Client: My target is the U-box domain of PUB22, an E3 ubiquitin-protein ligase from Arabidopsis thaliana: EIPSFFLCPISLDIMKDPVIVSTGITYDRESIEKWLFSGKKNSCPVTKQVITETDLTPNHTLRRLIQSWCTLNASY

My starting design is an antibody Fv: VH: QVQLVQSGAEVKKPGASVKVSCKASGYDDDFYYIHWVRQAPGQRLEWMGWIRLDDGRTRYSQKFQDRVTITRDTSTTTAYMELSSLRSEDTAVYYCALAEVGRSGGGLNIWGQGTMVTVSS VL: DIVMTQSPDSLAVSLGERATINCKSSQSLLRENTNKYYLAWYQQKPGQPPNLLIYWASTRDSGVPDRFSGSGSGTDFTLTISSLQAEDVAVYYCHQSYSIPYTFGGGTKVEIK

In silico complex, binder last:
């Protein structure tokens, strides 16, 4: 039902602030930041490749798509 | 080194509730999902729900949503599953299992020993 | 709910021979964001909890012997035991974690012939 592109691999929920990392995977910002900074991890959770905090780039188009989808599906 | 230790076997009457505990040890943080999965005798495994230990968010199988409550105690790294309005078909071994947050879809790699819950009149 | 159908229900294989277990899901288990199949295989022996063997359809969990391999895509998945050992006698389950409720297959009992 929820498009899988909208789901954060860490939170398992619809992303509020999608950010793409250098490995090409998109995460919710809150989740990936907690993973990298609070969790003392240094790798992409999906690919296991090393990433840094400077690799977090806002995915503005995906954010707008998610917001549009959530408006059409009011329960989200 | 990582372990999930569950509370002991329970015998309950129909209509009662049961609360099974699952204590996690050997991990440095609370960045995990604890899943609850049951298995009635001779039957396949059945997923009941999960809780994310760091923030307490839960998701439930719709089959159990009106009878199951999953909670946690962050100070003891313990998850709990409470199933209410028990029936004889709830007789099963109840497992907790751990999924790493950083491995979405990466399976349930640590399992508790299981808790037998028997519901009989 | 995603239905997971395993075949066969039971399988008898001589020691050292190949065992092949099939699992079919009622819909694709591919998550496009991660490009992974959310399909896992578990081994369960009597009186024990399940033991994870394979995740993401084909990735062996740490410590799992090389004789276990997973393959497949879309809706059709296979667990292969390349050379069956005595300790491999168990029930094997496939499991999807693509969408809630997560569901297991009916199991395949593997026995020594």
């Amino acid at each position: 039902e929820i498009p899988s592109f909208f789901l954060c691999p860490i939170s398992l929920d619809i992303m509020k602030d999608p950010v793409i990392v250098s490995t090409g995977i998109t995460y919710d910002r809150e989740s990936i930041e907690k993973w990298l900074f609070s969790g003392k991890k240094n790798s992409c959770p999906v690919t296991k490749q090393v990433i840094t905090e400077t690799d977090l780039t806002p995915n503005h188009t995906l954010r707008r798509l998610i917001q549009s989808w959530c408006t059409l599906n009011a329960s989200y | 080194q990582v372990q999930l230790v569950q509370s002991g076997a329970e015998v309950k009457k129909p209509g009662a509730s049961v609360k099974v505990s699952c204590k996690a040890s050997g991990y440095d943080d609370d960045f995990y999902y604890i899943h609850w999965v049951r298995q009635a005798p001779g039957q396949r495994l059945e997923w009941m729900g999960w809780i994310r230990l760091d923030d307490g968010r839960t998701r439930y199988s719709q089959k159990f949503q009106d009878r199951v409550t999953i909670t946690r105690d962050t100070s003891t790294t313990t998850a709990y599953m409470e199933l209410s309005s028990l029936r004889s078909e709830d007789t099963a071994v109840y497992y907790c299992a751990l999924a790493e947050v950083g491995r979405s879809g990466g399976g349930l790699n640590i399992w508790g020993q299981g808790t037998m819950v028997t519901v009989s009149s | 709910d995603i239905v997971m159908t395993q075949s066969p229900d039971s399988l008898a294989v001589s020691l050292g021979e190949r065992a092949t277990i099939n699992c079919k899901s009622s819909q694709s288990l591919l998550r496009e964001n991660t490009n992974k199949y959310y399909l896992a295989w578990y081994q369960q022996k009597p009186g024990q909890p399940p033991n994870l063997l394979i995740y993401w359809a084909s990735t062996r969990d740490s410590g799992v012997p090389d004789r276990f391999s997973g393959s497949g895509s879309g809706t059709d998945f296979t667990l292969t035991i390349s050379s069956l050992q005595a300790e491999d006698v168990a029930v094997y389950y496939c499991h999807q974690s693509y969408s809630i409720p997560y569901t297991f297959g009916g199991g395949t009992k593997v026995e020594i012939k």

How does it sit?

Consultant: All structures and outcomes here are computed, with nothing measured experimentally. Numbering is sequential along each chain; binder residues carry HC or LC for heavy or light chain, and unprefixed residues are the target's.

HC Y33 and HC W50 lie against target L12, HC R57 and HC R59 form salt bridges with D13, and HC F31 rests on helix residues K34 and W35. The light chain's CDR-L1 loop covers S4, F5, P9 and V46.

Client: What happens with HC Y33→F and LC N33→Y?

Consultant: HC Y33 hydrogen-bonds to the backbone of I10 and S11, while LC N33 lies on F5 and bonds to the backbone of L7 and T26. The candidate is predicted to bind far worse and has no reliable pose. Removing a hydroxyl and replacing a small amide with a ring could each break backbone bonds. The starting design remains the parent, meaning the best so far, on which each candidate is built.

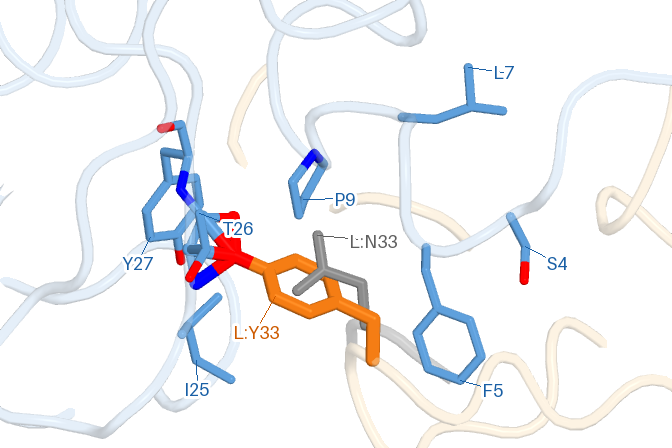
LC N33→Y near target F5, L7 and T26, with the old side chain gray, the new one orange and target residues blue. Each close-up shows one of several predicted models, with close polar atoms joined by dashes; the description keeps to bonds found in a majority of the models.

Client: And HC D29→E with HC S104→V?

Consultant: HC D29 grazes K41, and HC S104 sits against P9, hydrogen-bonding to its backbone. This is a predicted loss. The pose is too uncertain to assign contacts, though branched valine may fit poorly beside P9.

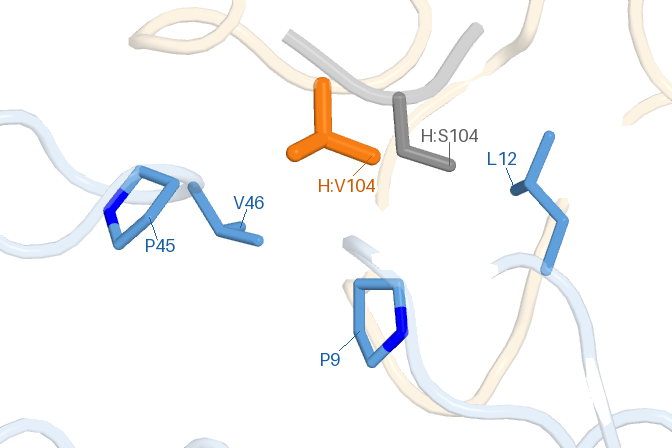
HC S104→V beside target P9, L12, P45 and V46.

Client: How about HC R59→S and LC N33→P?

Consultant: HC R59 pairs with D13, and LC N33 holds the L7 and T26 backbone. The modelled interaction gets much weaker, with no dependable placement. Serine lacks the charge and proline the hydrogen-bond donors, so either could be responsible.

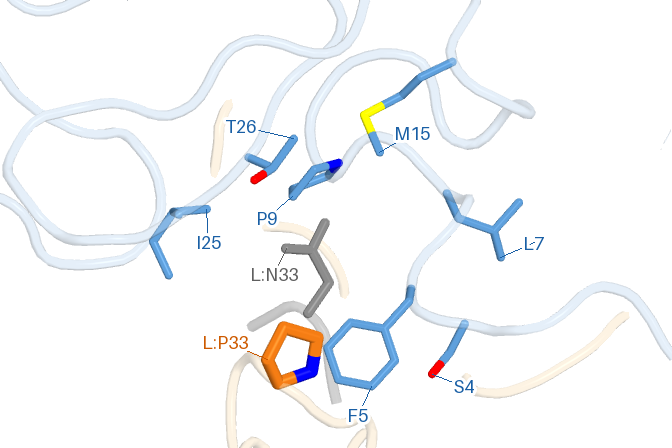
LC N33→P, laid onto the earlier design's pose, near target F5, L7 and T26.

Client: What about HC G102→E and HC S104→G?

Consultant: In CDR-H3, HC G102 only brushes W35, P45, V46 and K48, while HC S104 bonds to P9. The result is a large predicted gain, and both substitutions enter the parent.

HC E102 lies against W35 and K48, with a backbone hydrogen bond to K48, and HC G104 merely skims L12. HC V101 gains contact with W35 and P45, and HC D30 pairs with K34. Glutamate plausibly fills unused space beside a positive charge while glycine lets the loop settle, but their contributions cannot be separated.

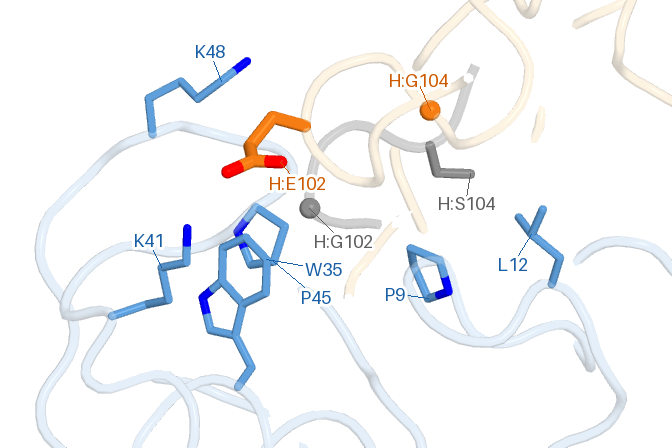
HC G102→E and HC S104→G among target P9, L12, W35 and K48.

Client: What do HC D29→G and HC R57→N do?

Consultant: Both replace salt-bridging residues: HC D29 now pairs with K41, and HC R57 with D13. Predicted binding is much worse. Glycine makes no lasting contact, asparagine hardly reaches D13, and HC F31 leaves W35. The missing charge pairs are the likely cause.

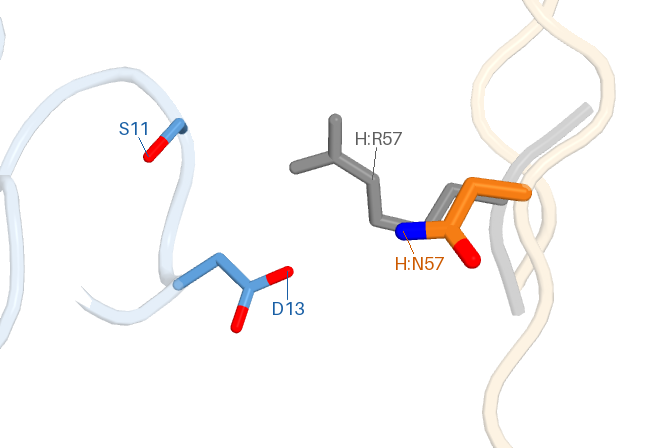
HC R57→N beside target S11 and D13.

Client: And HC R52→P with HC R57→Y?

Consultant: HC R52 rests on S11, next to the bridge between HC R57 and D13. A large predicted loss follows. Neither new residue keeps a steady contact, and HC Y33 comes off L12. Tyrosine cannot complement the charge of D13, and proline may distort CDR-H2.

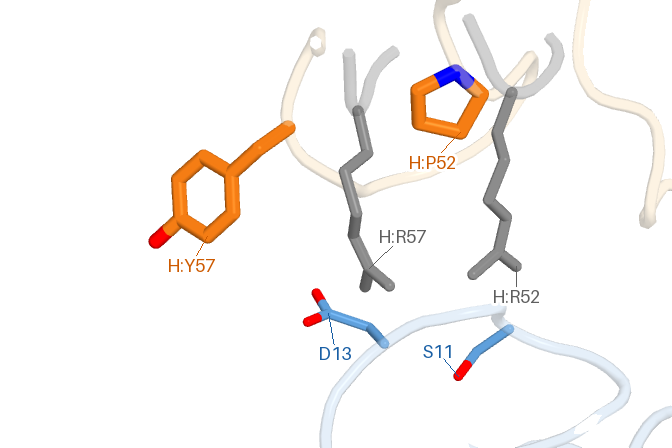
HC R57→Y and HC R52→P near target S11 and D13.

Client: How do LC R31→H and LC Y98→W fare?

Consultant: Both original residues touch S4, and LC Y98 also hydrogen-bonds to it. The modelled interaction gets weaker. Both replacements still meet S4, and tryptophan reaches E1, but the tyrosine's bond is gone, as is the bridge from HC D30 to K34. Those losses may outweigh new backbone bonds in CDR-L1.

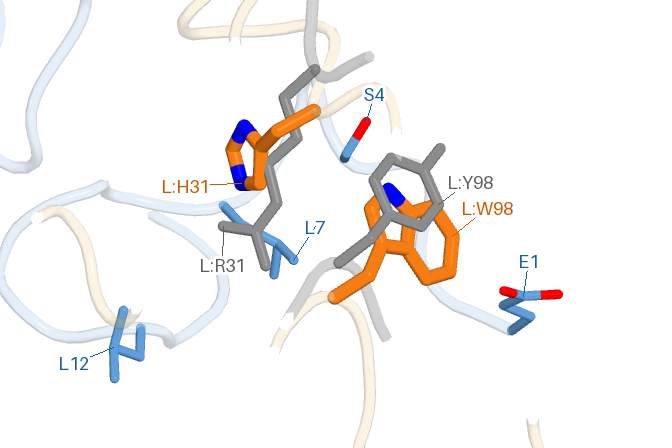
LC R31→H and LC Y98→W near target E1 and S4.

Client: What about HC D30→V, HC Y33→T, LC Y98→F and LC Y102→M?

Consultant: HC D30 pairs with K34, HC Y33 grips I10 through L12, LC Y98 bonds to S4, and LC Y102 grazes L12. This candidate is predicted to bind far worse. Valine meets W35 and phenylalanine stays on S4, without the former polar links, and methionine has no stable contact. Threonine only skims S11 and L12, probably being too short for the backbone bonds, though the blame may be shared.

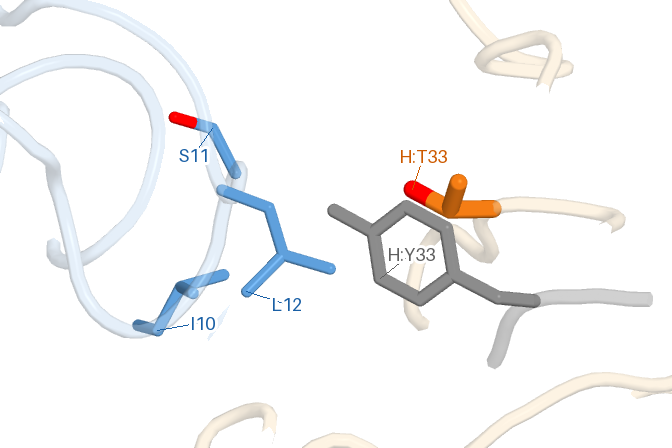
HC Y33→T beside target I10, S11 and L12.

Client: And HC E102→I with LC Y55→D?

Consultant: HC E102 lies on W35 and K48, and framework residue LC Y55 just reaches K48. The predicted loss is large. Isoleucine keeps W35 but loses K48, and aspartate finds no steady partner. This suggests that a purely hydrophobic side chain serves only part of the site at HC 102.

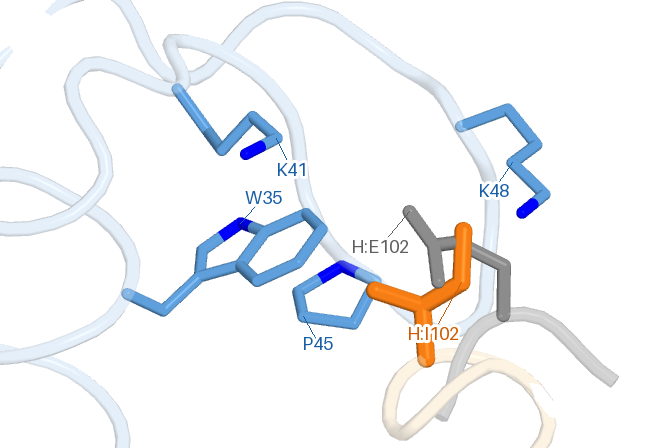
HC E102→I among target W35, K41, P45 and K48.

Client: What comes of HC F31→L and LC E32→Y?

Consultant: HC F31 spans K34, W35 and G39, and LC E32 rests on F5. The modelled interaction weakens sharply. Tyrosine retains F5, but leucine holds only K34, so the helix probably prefers a broad aromatic ring.

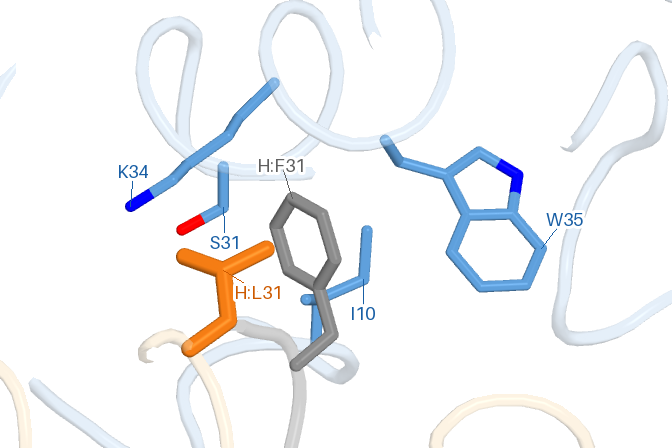
HC F31→L near target K34 and W35, with the old binder laid onto the new pose.

Client: How about HC E100→R and LC R31→N?

Consultant: HC E100 has no lasting target contact, and LC R31 touches S4. The candidate is predicted to bind better and becomes the parent. Asparagine keeps S4, while the arginine lies near K41, an ordinarily repulsive pairing that does not explain the gain. The benefit may be indirect: HC F31 reaches K41, HC R52 pairs with D13, and HC E102 meets P45, although hydrogen bonds to K48 and S4 disappear.

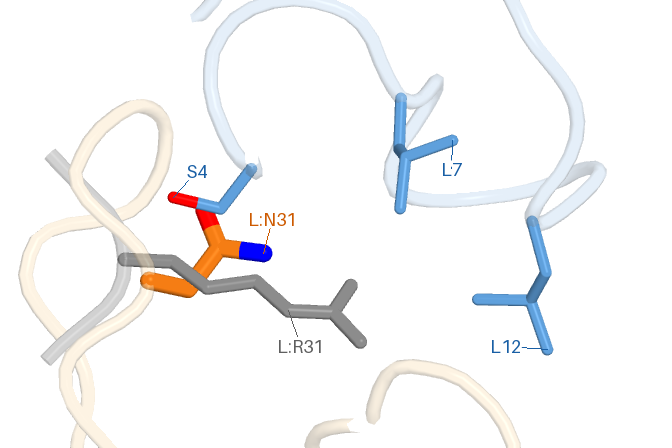
LC R31→N near target S4, L7 and L12.

Client: And LC E32→L with LC Y98→H?

Consultant: In this parent, LC E32 lies on F5 and makes a backbone hydrogen bond to S4, which LC Y98 also touches. Predicted binding is essentially unchanged, so the parent stays. Leucine keeps F5 without the bond, and histidine keeps S4, suggesting some tolerance at both positions.

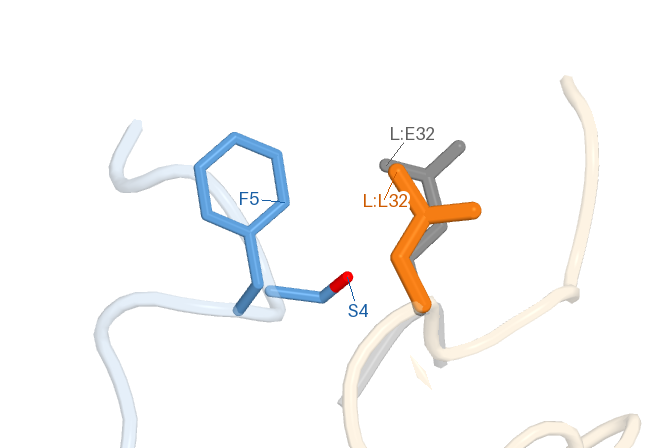
LC E32→L beside target S4 and F5.

Client: What about HC R52→K, LC L30→F, LC E32→L and LC I100→L?

Consultant: HC R52 bonds to the S11 backbone and pairs with D13. LC L30 grazes S4, LC E32 meets S4 and F5, and LC I100 has no regular contact. Together they give a predicted gain, and all four carry forward.

HC K52 simply rests on S11, LC L32 stays on F5, and the other two make no steady contact. HC R57 now bonds to the S11 backbone, perhaps because lysine leaves it room, but the contacts do not clearly explain the improvement.

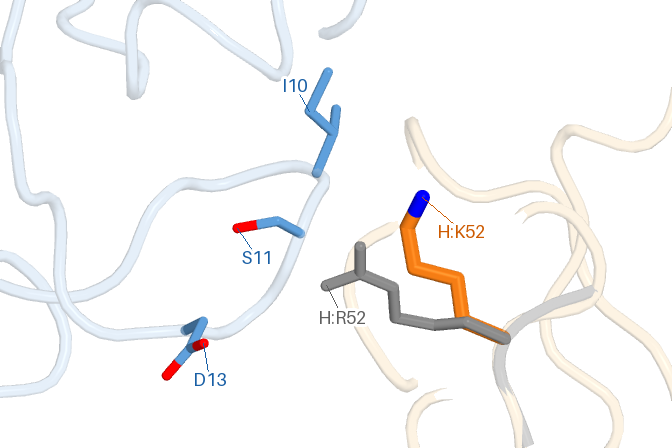
HC R52→K near target I10, S11 and D13.

Client: How do LC N31→I and LC N33→Y do?

Consultant: LC N31 brushes S4 and F5, while LC N33 sits against F5 and T26 and bonds to the T26 backbone. Modelled binding becomes far weaker, and no trustworthy pose emerges. Both candidates with tyrosine at LC 33 end this way, so the ring may not fit.

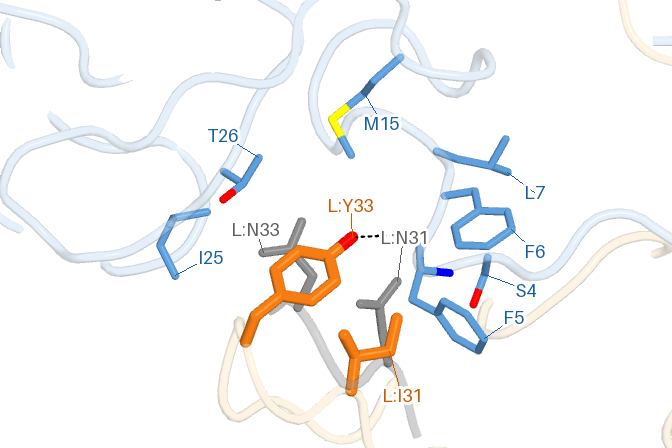
LC N33→Y and LC N31→I near target S4, F5 and T26.

Client: And HC D54→L, HC G104→A, LC L32→A and LC Y98→P?

Consultant: HC D54 pairs with K34, HC G104 skims P9 and L12, LC L32 lies on F5, and LC Y98 has a backbone hydrogen bond to S4. This is a large predicted loss. HC A104 meets P9 and LC A32 keeps F5, but leucine scarcely reaches K34 and proline leaves S4. HC E102 also loses the salt bridge it makes with K48 in the parent. The missing polar contacts probably add up.

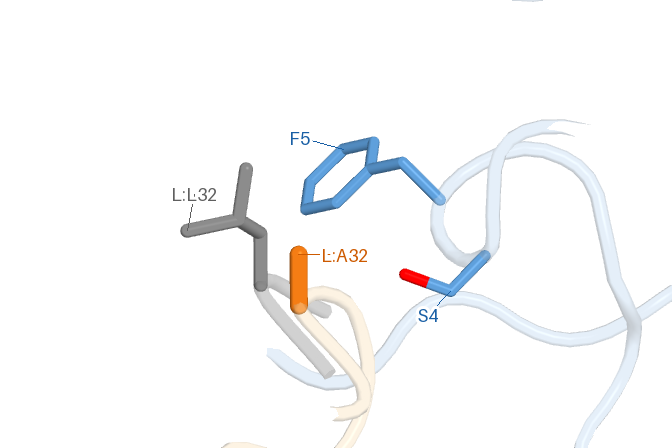
LC L32→A beside target S4 and F5.

Client: What happens with HC F31→I and LC Y102→T?

Consultant: HC F31 covers K34, W35, G39 and K41, whereas LC Y102 only grazes L12. The candidate is predicted to bind much worse. Isoleucine just brushes I10 and K34, threonine has no steady contact, and HC W50 leaves L12. Like leucine, isoleucine seems unable to replace the ring's flat surface.

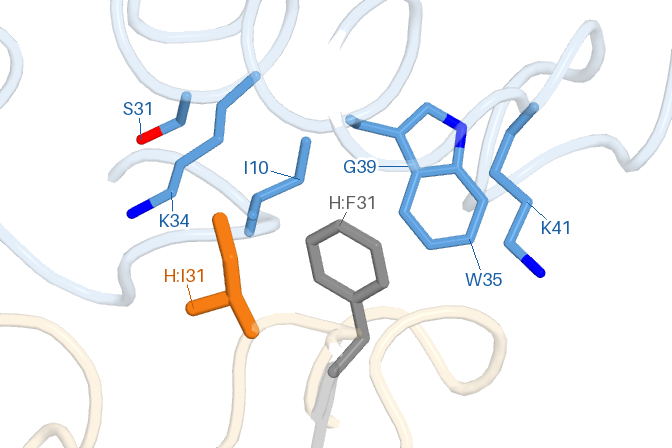
HC F31→I among target K34, W35, G39 and K41.

Client: How about HC F31→L, HC D54→G, HC R57→L and LC N33→Q?

Consultant: HC F31 covers the helix, HC D54 pairs with K34, HC R57 holds S11 and D13, and LC N33 engages F5 and T26. The modelled interaction is far weaker. Glutamine preserves the asparagine's contacts, including the backbone bond. However, HC L31 keeps only K34, and the bridges from HC 54 and HC 57 vanish, which points toward the heavy-chain substitutions.

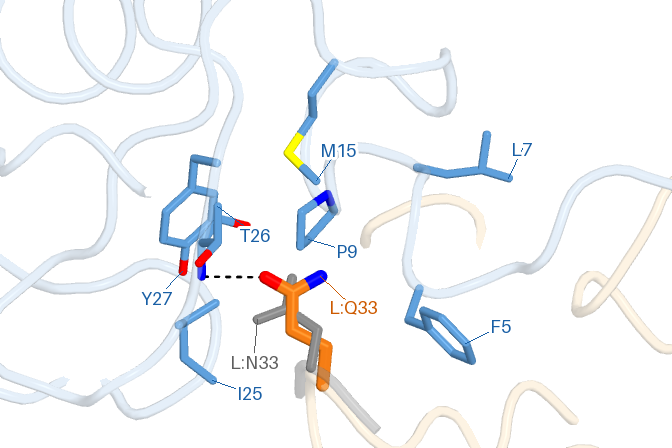
LC N33→Q near target F5, L7 and T26.

Client: And HC D29→G with LC T34→D?

Consultant: HC D29 pairs with K41, and LC T34 rests on P9 and V46. Predicted binding falls steeply. Glycine loses K41, as does HC F31, while aspartate sits against I25 and V46. Both the broken salt bridge and a charge on a hydrophobic patch are plausible costs.

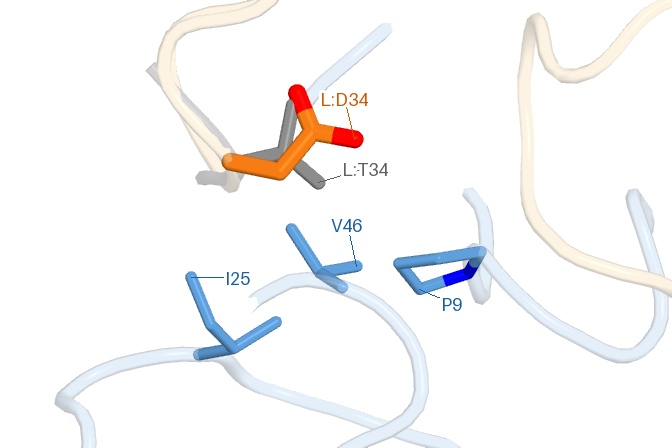
LC T34→D beside target P9, I25 and V46.

Client: Which design comes out best overall?

Consultant: The current parent: VH: QVQLVQSGAEVKKPGASVKVSCKASGYDDDFYYIHWVRQAPGQRLEWMGWIKLDDGRTRYSQKFQDRVTITRDTSTTTAYMELSSLRSEDTAVYYCALARVERGGGGLNIWGQGTMVTVSS VL: DIVMTQSPDSLAVSLGERATINCKSSQSLFNLNTNKYYLAWYQQKPGQPPNLLIYWASTRDSGVPDRFSGSGSGTDFTLTISSLQAEDVAVYYCHQSYSLPYTFGGGTKVEIK

It carries HC R52→K, HC E100→R, HC G102→E, HC S104→G, LC L30→F, LC R31→N, LC E32→L and LC I100→L. It is predicted to bind far better than the start, with a confidently modelled interface.

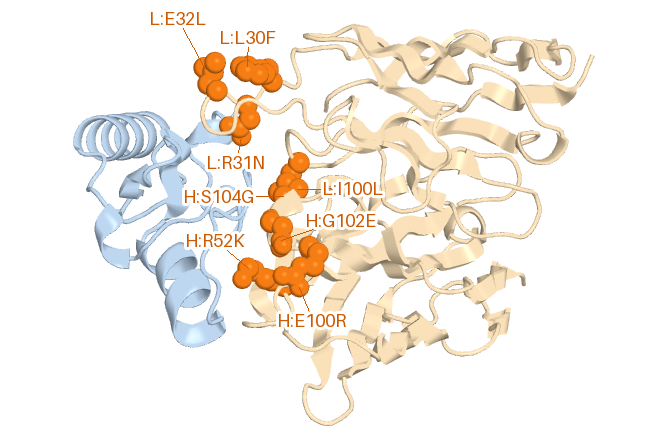
The whole final complex, with the target pale blue, the binder pale orange and side chains that differ from the start as orange spheres.

Client: So what does this target want from a binder?

Consultant: The substitutions come in groups, so individual preferences are inferences. The predictions favor phenylalanine at HC 31 against K34 and W35, tyrosine at HC 33 reaching the I10 and S11 backbone, and an amide such as asparagine at LC 33 for the T26 backbone. They also favor complementary charges: aspartates at HC 29 and HC 54 for K41 and K34, and arginines at HC 57 and HC 59 for D13. In CDR-H3, they favor glutamate at HC 102, beside W35 and K48, together with glycine at HC 104. LC 32 appears more tolerant, accepting glutamate or leucine against F5.

They argue against aliphatic replacements at HC 31, tyrosine or proline at LC 33, an acid at LC 34 beside V46, and stripping away those salt bridges.